The target was an RHS Repeat family protein from Pseudomonadota.

Target sequence: MNATTTLQRYFLTYRGVKLPLQFAEELAADALSNRNTYFVASYDDAGRMLRCEKRVYGEVEMSHLYTYDDAGRLVSACITIGDDEPQWMHF

Starting minibinder sequence: QTKKEAIIEALEELAKIDPENKELLENLIEALESGDISAEDVLNMDKPGAFNSESAHLLIYLKHYFKKSPEARKLFDEKVKNA

Modelled complex:
């Protein structure tokens, strides 16, 4: 657990075509050392995903940053892939 | 042949010849078939303000994919322009 108020979980893959990404095949933190590619997702204390990253050979290849309204509905996503400029989606 | 059908055929061709990116390409096909994105969304992906749909992140991924593979973009454009 990150001492700065987020809970991190690790996953092998995700499914579907909707945001926030729906991760699958959860990994224990000690299982990461043997994997080239995995996902890291960070959650608030209400269980909402605030951000996620795809890590490839220890580097962040892609990231999503999410914001929500007071009802918990997703209202924006900021997507960064490689060296590309961040792209914003609004819902 | 419709533009949507041409786009799907192009994505299917790319998935066959580029298995490393098969998952992205198949997710795009799924989104097109379900109506979560439209053929027009794909055709307009390079325009400012293109990413307003719930599945627009797939278009962001596709734009990045074509940036990394001009050969894939050329194949896609050729197939779609012939529709």

All structures and effects on binding described here were computed, not measured.

The first mutant carried p.His64Lys in binder helix 4, where the histidine had packed against target Ile81 and Asp84 and hydrogen-bonded to the aspartate. Predicted binding was reduced. The complex could not be modelled reliably, but a positive charge near Asp84 was apparently no substitute for the ring.

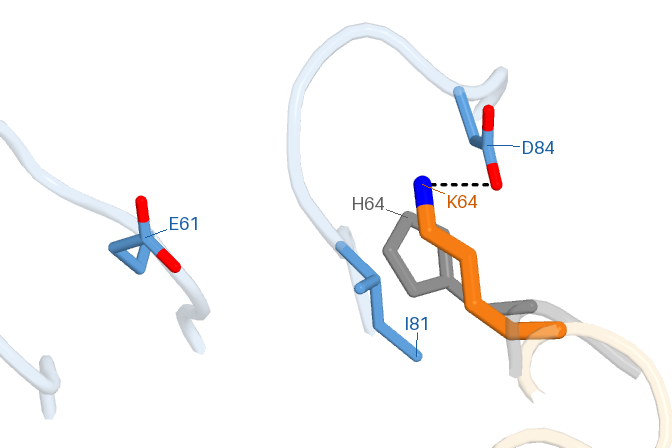
Binder p.His64Lys (old side chain gray, new orange) with target Glu61, Ile81 and Asp84 (blue). Each close-up shows one of several predicted models, with close polar atoms joined by dashes; the description keeps to bonds found in a majority of the models.

In p.Asn27Ile/p.His57Ile/p.His64Lys, the same lysine accompanied changes to binder Asn27, which had touched target Val17 from helix 2, and binder His57, which had met target Lys18, Leu19 and Met89 from helix 4. This mutant was far inferior by the score. No dependable placement emerged. Since the lysine alone had cost less, one or both isoleucines probably added to the loss.

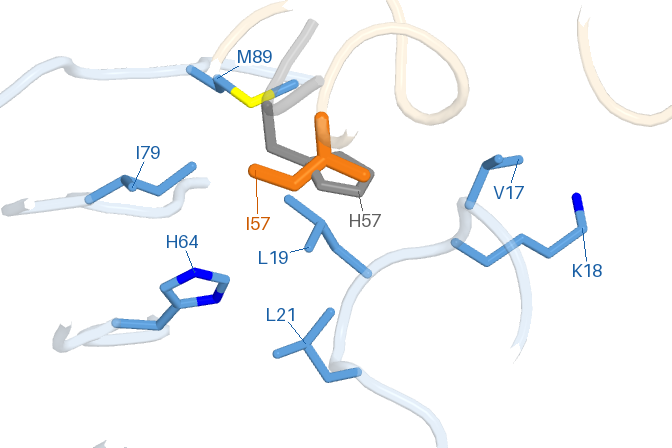
Binder p.His57Ile with target Lys18, Leu19 and Met89.

The change p.His64Val put a small branched side chain where the binder histidine had contacted target Ile81 and Asp84. It was computed to be unfavorable. Valine packed on both residues but could not form the hydrogen bond, suggesting that packing alone was insufficient here.

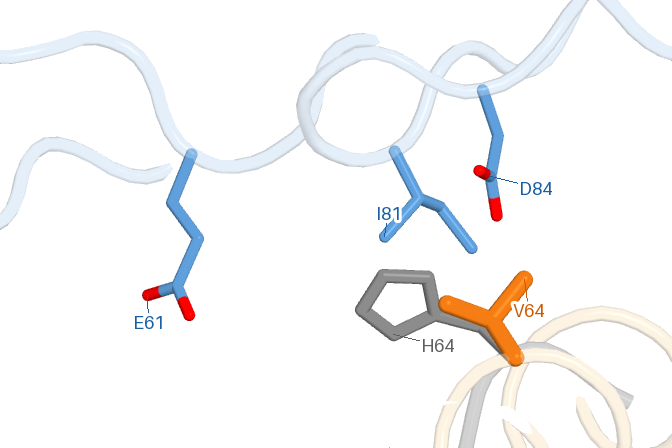
Binder p.His64Val beside target Glu61, Ile81 and Asp84.

Next came p.Glu30Gln/p.Glu54Asp/p.Tyr61Ile. Binder Glu30 had grazed target Val17, loop residue Glu54 had rested on target Phe91, and Tyr61 had packed on target Met62 and Ile81 while hydrogen-bonding to target His64. Predicted binding was essentially unchanged, and the starting design was retained. Asp54 added a salt bridge to target Lys18 and packing on Lys18 and Leu19, whereas Ile61 kept its packing without the hydrogen bond. Gains and losses may have cancelled.

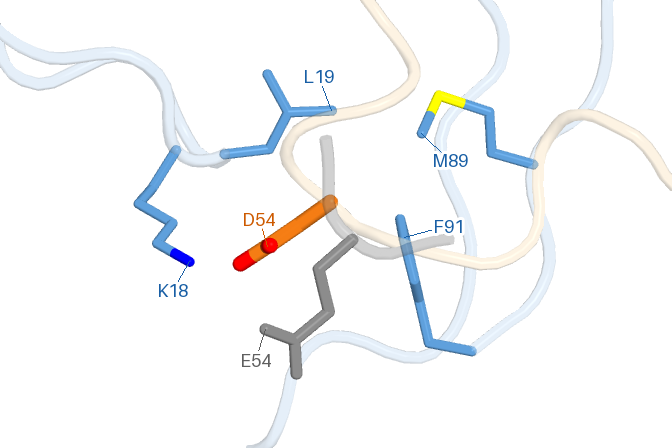
Binder p.Glu54Asp with target Lys18, Leu19 and Phe91.

The mutant p.Phe51Ala/p.Glu54Phe/p.Leu58Phe replaced binder residues that had touched target Gln87, Phe91 and Val17, respectively. The combination was predicted to be neutral and was not kept. Phe54 lay against target Lys18, Leu74 and Phe91 and made a backbone hydrogen bond with Leu19, perhaps offsetting the contact lost at binder Ala51. Phe58 stayed on target Val17.

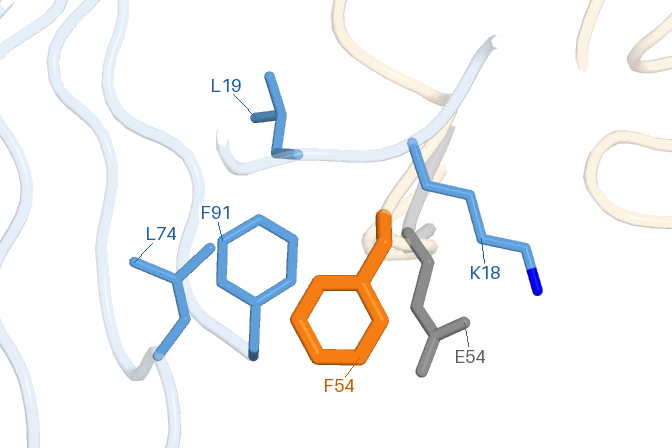
Binder p.Glu54Phe among target Lys18, Leu19, Leu74 and Phe91.

With p.Asn27His/p.Leu58Phe/p.Lys67Tyr, two binder contacts to target Val17 were altered, along with the lysine that had formed a salt bridge to target Asp84. These changes were expected to hurt binding. The modelled arrangement was too uncertain to show why, although tyrosine lacked the charge needed for that bridge.

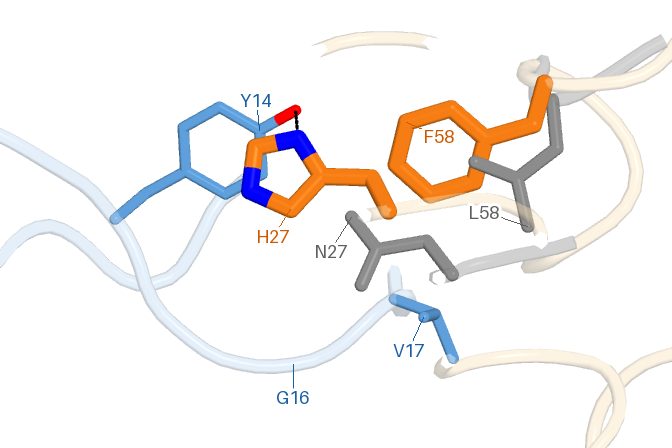
Binder p.Asn27His/p.Leu58Phe near target Tyr14, Gly16 and Val17.

In p.Glu23His/p.Leu58Ala/p.His64Glu, binder Glu23 had brushed target Thr13 and Tyr14, Leu58 had packed on target Val17, and His64 had engaged target Ile81 and Asp84. Predicted binding was reduced. His23 packed on target Tyr14 and hydrogen-bonded to its backbone, and Ala58 still reached Val17. Binder Glu64, however, placed a negative charge beside target Asp84, so repulsion plausibly contributed.

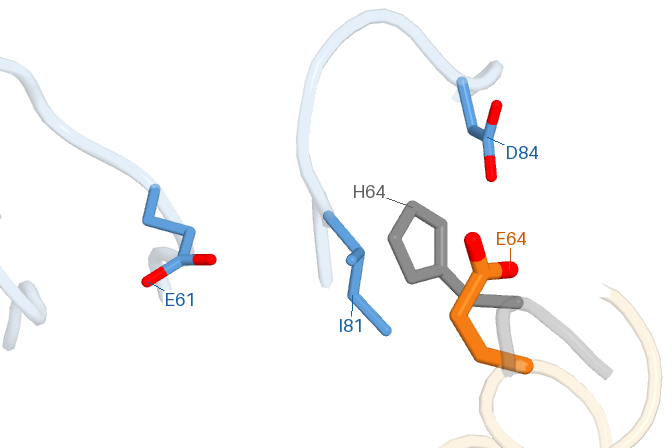
Binder p.His64Glu with target Glu61, Ile81 and Asp84.

The changes p.Asn52Thr/p.Ser55Tyr/p.His57Asp clustered around the start of binder helix 4. Asn52 had skimmed target His90, Ser55 had hydrogen-bonded to the backbone of target Val17, and His57 had packed on target Lys18, Leu19 and Met89. The set was predicted to be strongly deleterious. Without a trustworthy model, crowding by tyrosine and a carboxylate among nonpolar groups remained only possible explanations.

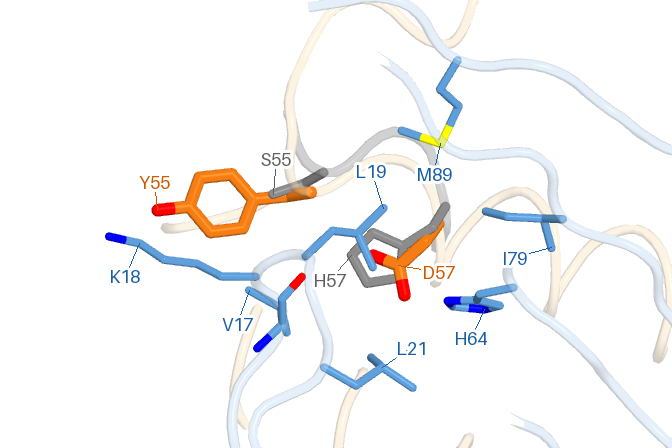
Binder p.Ser55Tyr/p.His57Asp with target Val17, Lys18, Leu19 and Met89.

The mutant p.Asn27Asp/p.His57Val/p.Tyr61Met altered the binder asparagine on target Val17, the histidine on target Lys18, Leu19 and Met89, and the tyrosine on target Met62, His64 and Ile81. It was inferior by the score. Asp27 made no lasting contact, Val57 shifted to target Val17 and Leu21, and Met61 retained only target Ile81. A salt bridge from binder Asp36 to target Lys18 also disappeared, so the cost may have been shared among several sites.

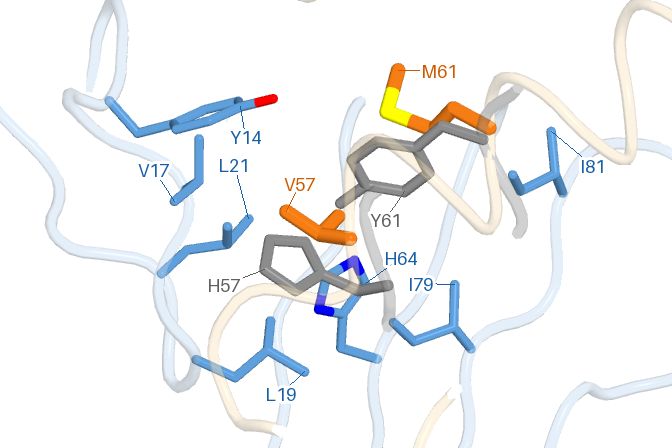
Binder p.His57Val/p.Tyr61Met with target Val17, Leu21, His64 and Ile81.

On its own, p.His57Asn exchanged the binder ring that had touched target Lys18, Leu19 and Met89 for an amide. The change was computed to be unfavorable. Asparagine reached only Leu19, and binder Asp36 again lost its salt bridge. A small polar residue probably left this largely nonpolar site underfilled.

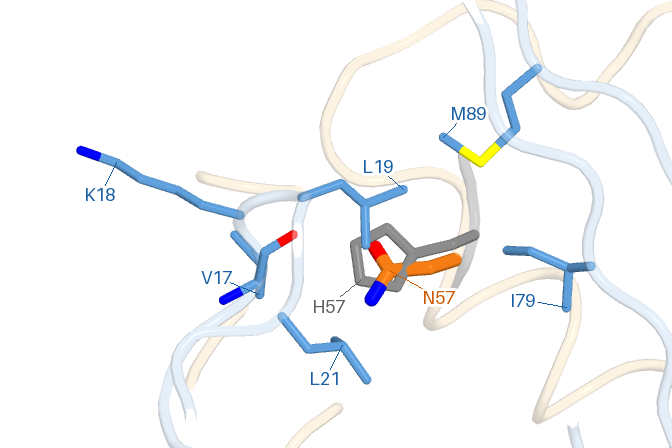
Binder p.His57Asn beside target Lys18, Leu19 and Met89.

The change p.His57Trp replaced the same binder histidine, lying against target Lys18, Leu19 and Met89, with a larger ring system. Predicted binding was greatly improved, and this became the best design so far. Trp57 packed on target Tyr14, Leu19, Leu21, Met62, His64, Ile79 and Met89 and hydrogen-bonded to the Val17 backbone. Binder Glu23 and Asn27 gained hydrogen bonds to target Tyr14, although binder Tyr61 lost its bond to target His64. The indole seemed to fill a hydrophobic space between the target's loop and strands that smaller residues could not span.

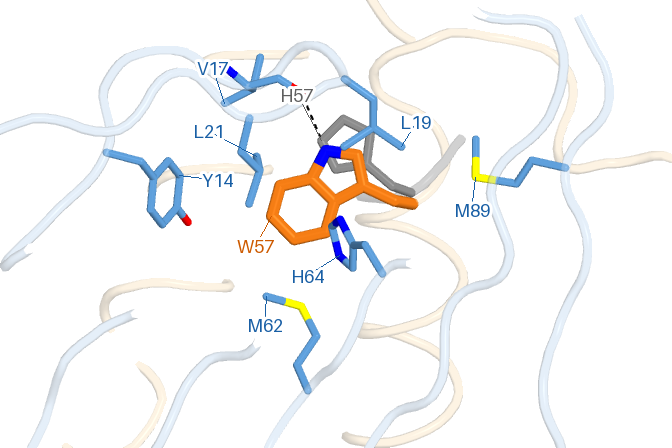
Binder p.His57Trp among target Tyr14, Val17, Leu19, Leu21, Met62, His64 and Met89.

On this background, p.Ser55Trp/p.Tyr61Asn/p.Lys67Ser changed three binder residues with polar contacts. Ser55 had bonded to the backbone of target Val17, Tyr61 had bonded to target Glu61 while packing on Met62 and Ile81, and Lys67 had paired with target Asp84. Predicted binding was sharply reduced. Trp55 merely packed on Val17, Asn61 touched only Ile81, and Ser67 had no steady partner. These losses, together with the lost hydrogen bonds to target Tyr14, probably explained the decline.

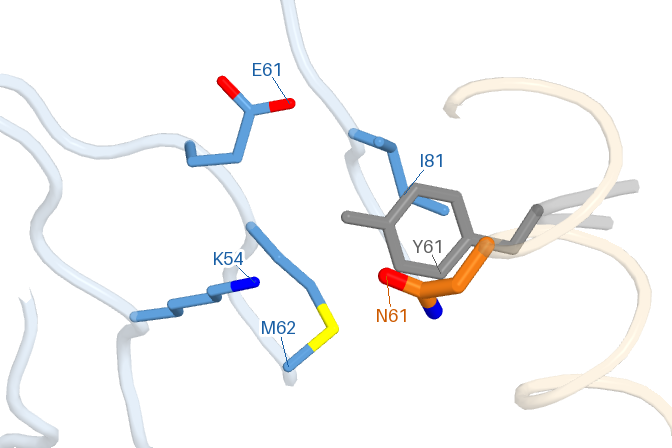
Binder p.Tyr61Asn with target Lys54, Glu61, Met62 and Ile81.

The mutant p.Ile37Leu/p.Phe51Leu/p.Glu54Pro concerned the binder's loops. In the best design so far, Ile37 had no consistent target contact, Phe51 grazed target Met89 and His90, and Glu54 packed on target Lys18 and Phe91 and shared a backbone hydrogen bond with Leu19. The changes were predicted to be beneficial, and all were carried forward. Leu51 packed on Met89, while Pro54 kept the Lys18 contact and the backbone bond. Binder Tyr61 also regained its bond to target His64. Proline may have stiffened the loop and leucine may have fitted more closely, but no change was tested alone.

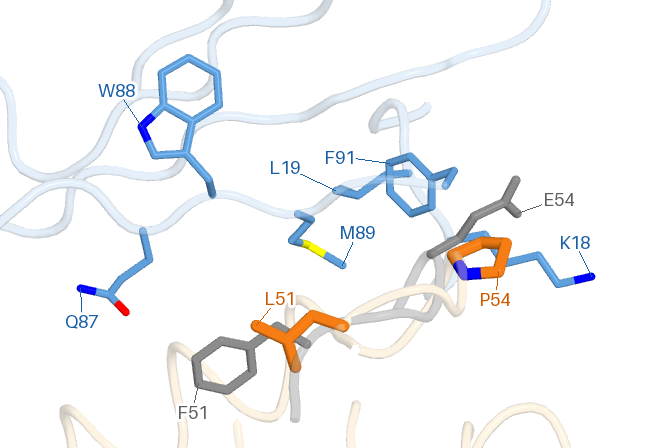
Binder p.Phe51Leu/p.Glu54Pro with target Lys18, Leu19, Met89 and Phe91.

Of the binder residues changed in p.Lys47Glu/p.Asn52Lys/p.Leu75Phe, only Asn52 had reached the target, lightly touching His90 and Phe91. Predicted binding was about the same, and the mutant was set aside. Lys52 made equally slight contact and the others remained unengaged, consistent with peripheral roles.

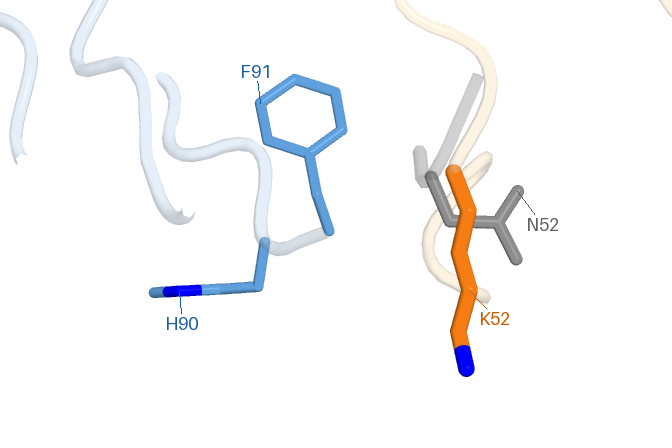
Binder p.Asn52Lys near target His90 and Phe91.

In p.Glu23Leu/p.Pro54Asn/p.Leu58Lys, binder Glu23 had hydrogen-bonded to target Tyr14, Pro54 had engaged target Lys18 and Leu19, and Leu58 had rested on target Val17. The combination was computed to be highly unfavorable. Asn54 still bonded to the Leu19 backbone, but Leu23 lost contact, and binder Asn27 and Ser55 lost their hydrogen bonds to the target loop. This disruption, or the charge of Lys58 against nonpolar Val17, may have been responsible.

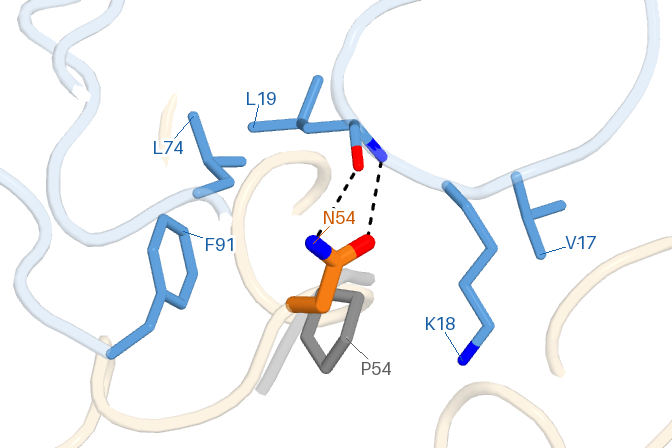
Binder p.Pro54Asn with target Val17, Lys18 and Leu19.

The change p.Leu11Phe enlarged a residue in binder helix 1 that had made no persistent target contact. It was predicted to be neutral and was not retained. Phenylalanine also stayed off the interface, which probably explained the result.

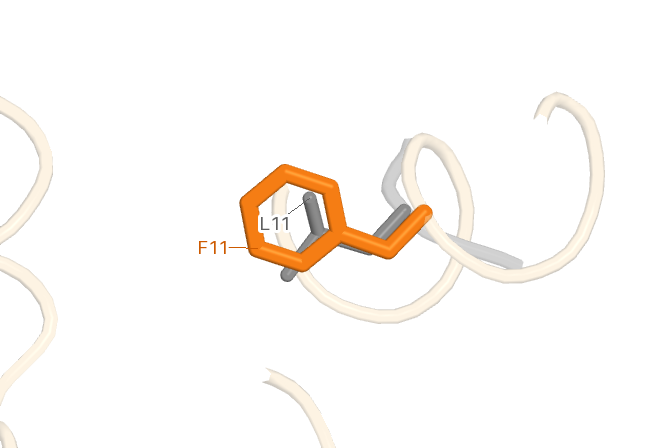
Binder p.Leu11Phe, with no target residue near enough to be drawn.

The best design overall carried p.Ile37Leu/p.Phe51Leu/p.Glu54Pro/p.His57Trp. Its interface was modelled with confidence, and it was far superior to the starting design by the score.

Final sequence: QTKKEAIIEALEELAKIDPENKELLENLIEALESGDLSAEDVLNMDKPGALNSPSAWLLIYLKHYFKKSPEARKLFDEKVKNA

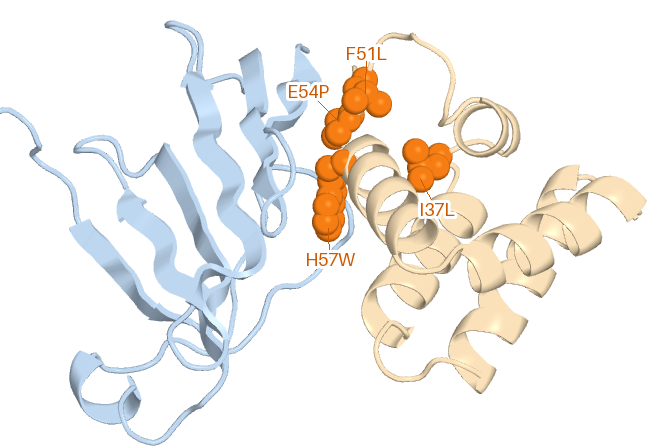
The final complex, with the target pale blue, the binder pale orange and side chains differing from the start as orange spheres.

Above all, the predictions favored tryptophan at binder position 57, reaching target Tyr14, Leu19, Leu21 and Met89 and hydrogen-bonding to the Val17 backbone. Around it, the favored design held the target loop with hydrogen bonds from binder Glu23, Asn27 and Ser55, nonpolar packing from Leu58, and a salt bridge from Asp36. Binder Ile60 and Tyr61 covered the hydrophobic face of the target strands, while binder His64 and Lys67 offered target Asp84 a hydrogen bond and a positive charge. Binder Leu51 and Pro54 were favored as a group with Leu37, although position 54 tolerated other residues in some combinations.

The predictions disfavored smaller residues at binder position 57 and every replacement tried for binder His64. They also disfavored combinations that put an acid beside target Asp84, set a lysine against target Val17, or stripped away several polar contacts at once.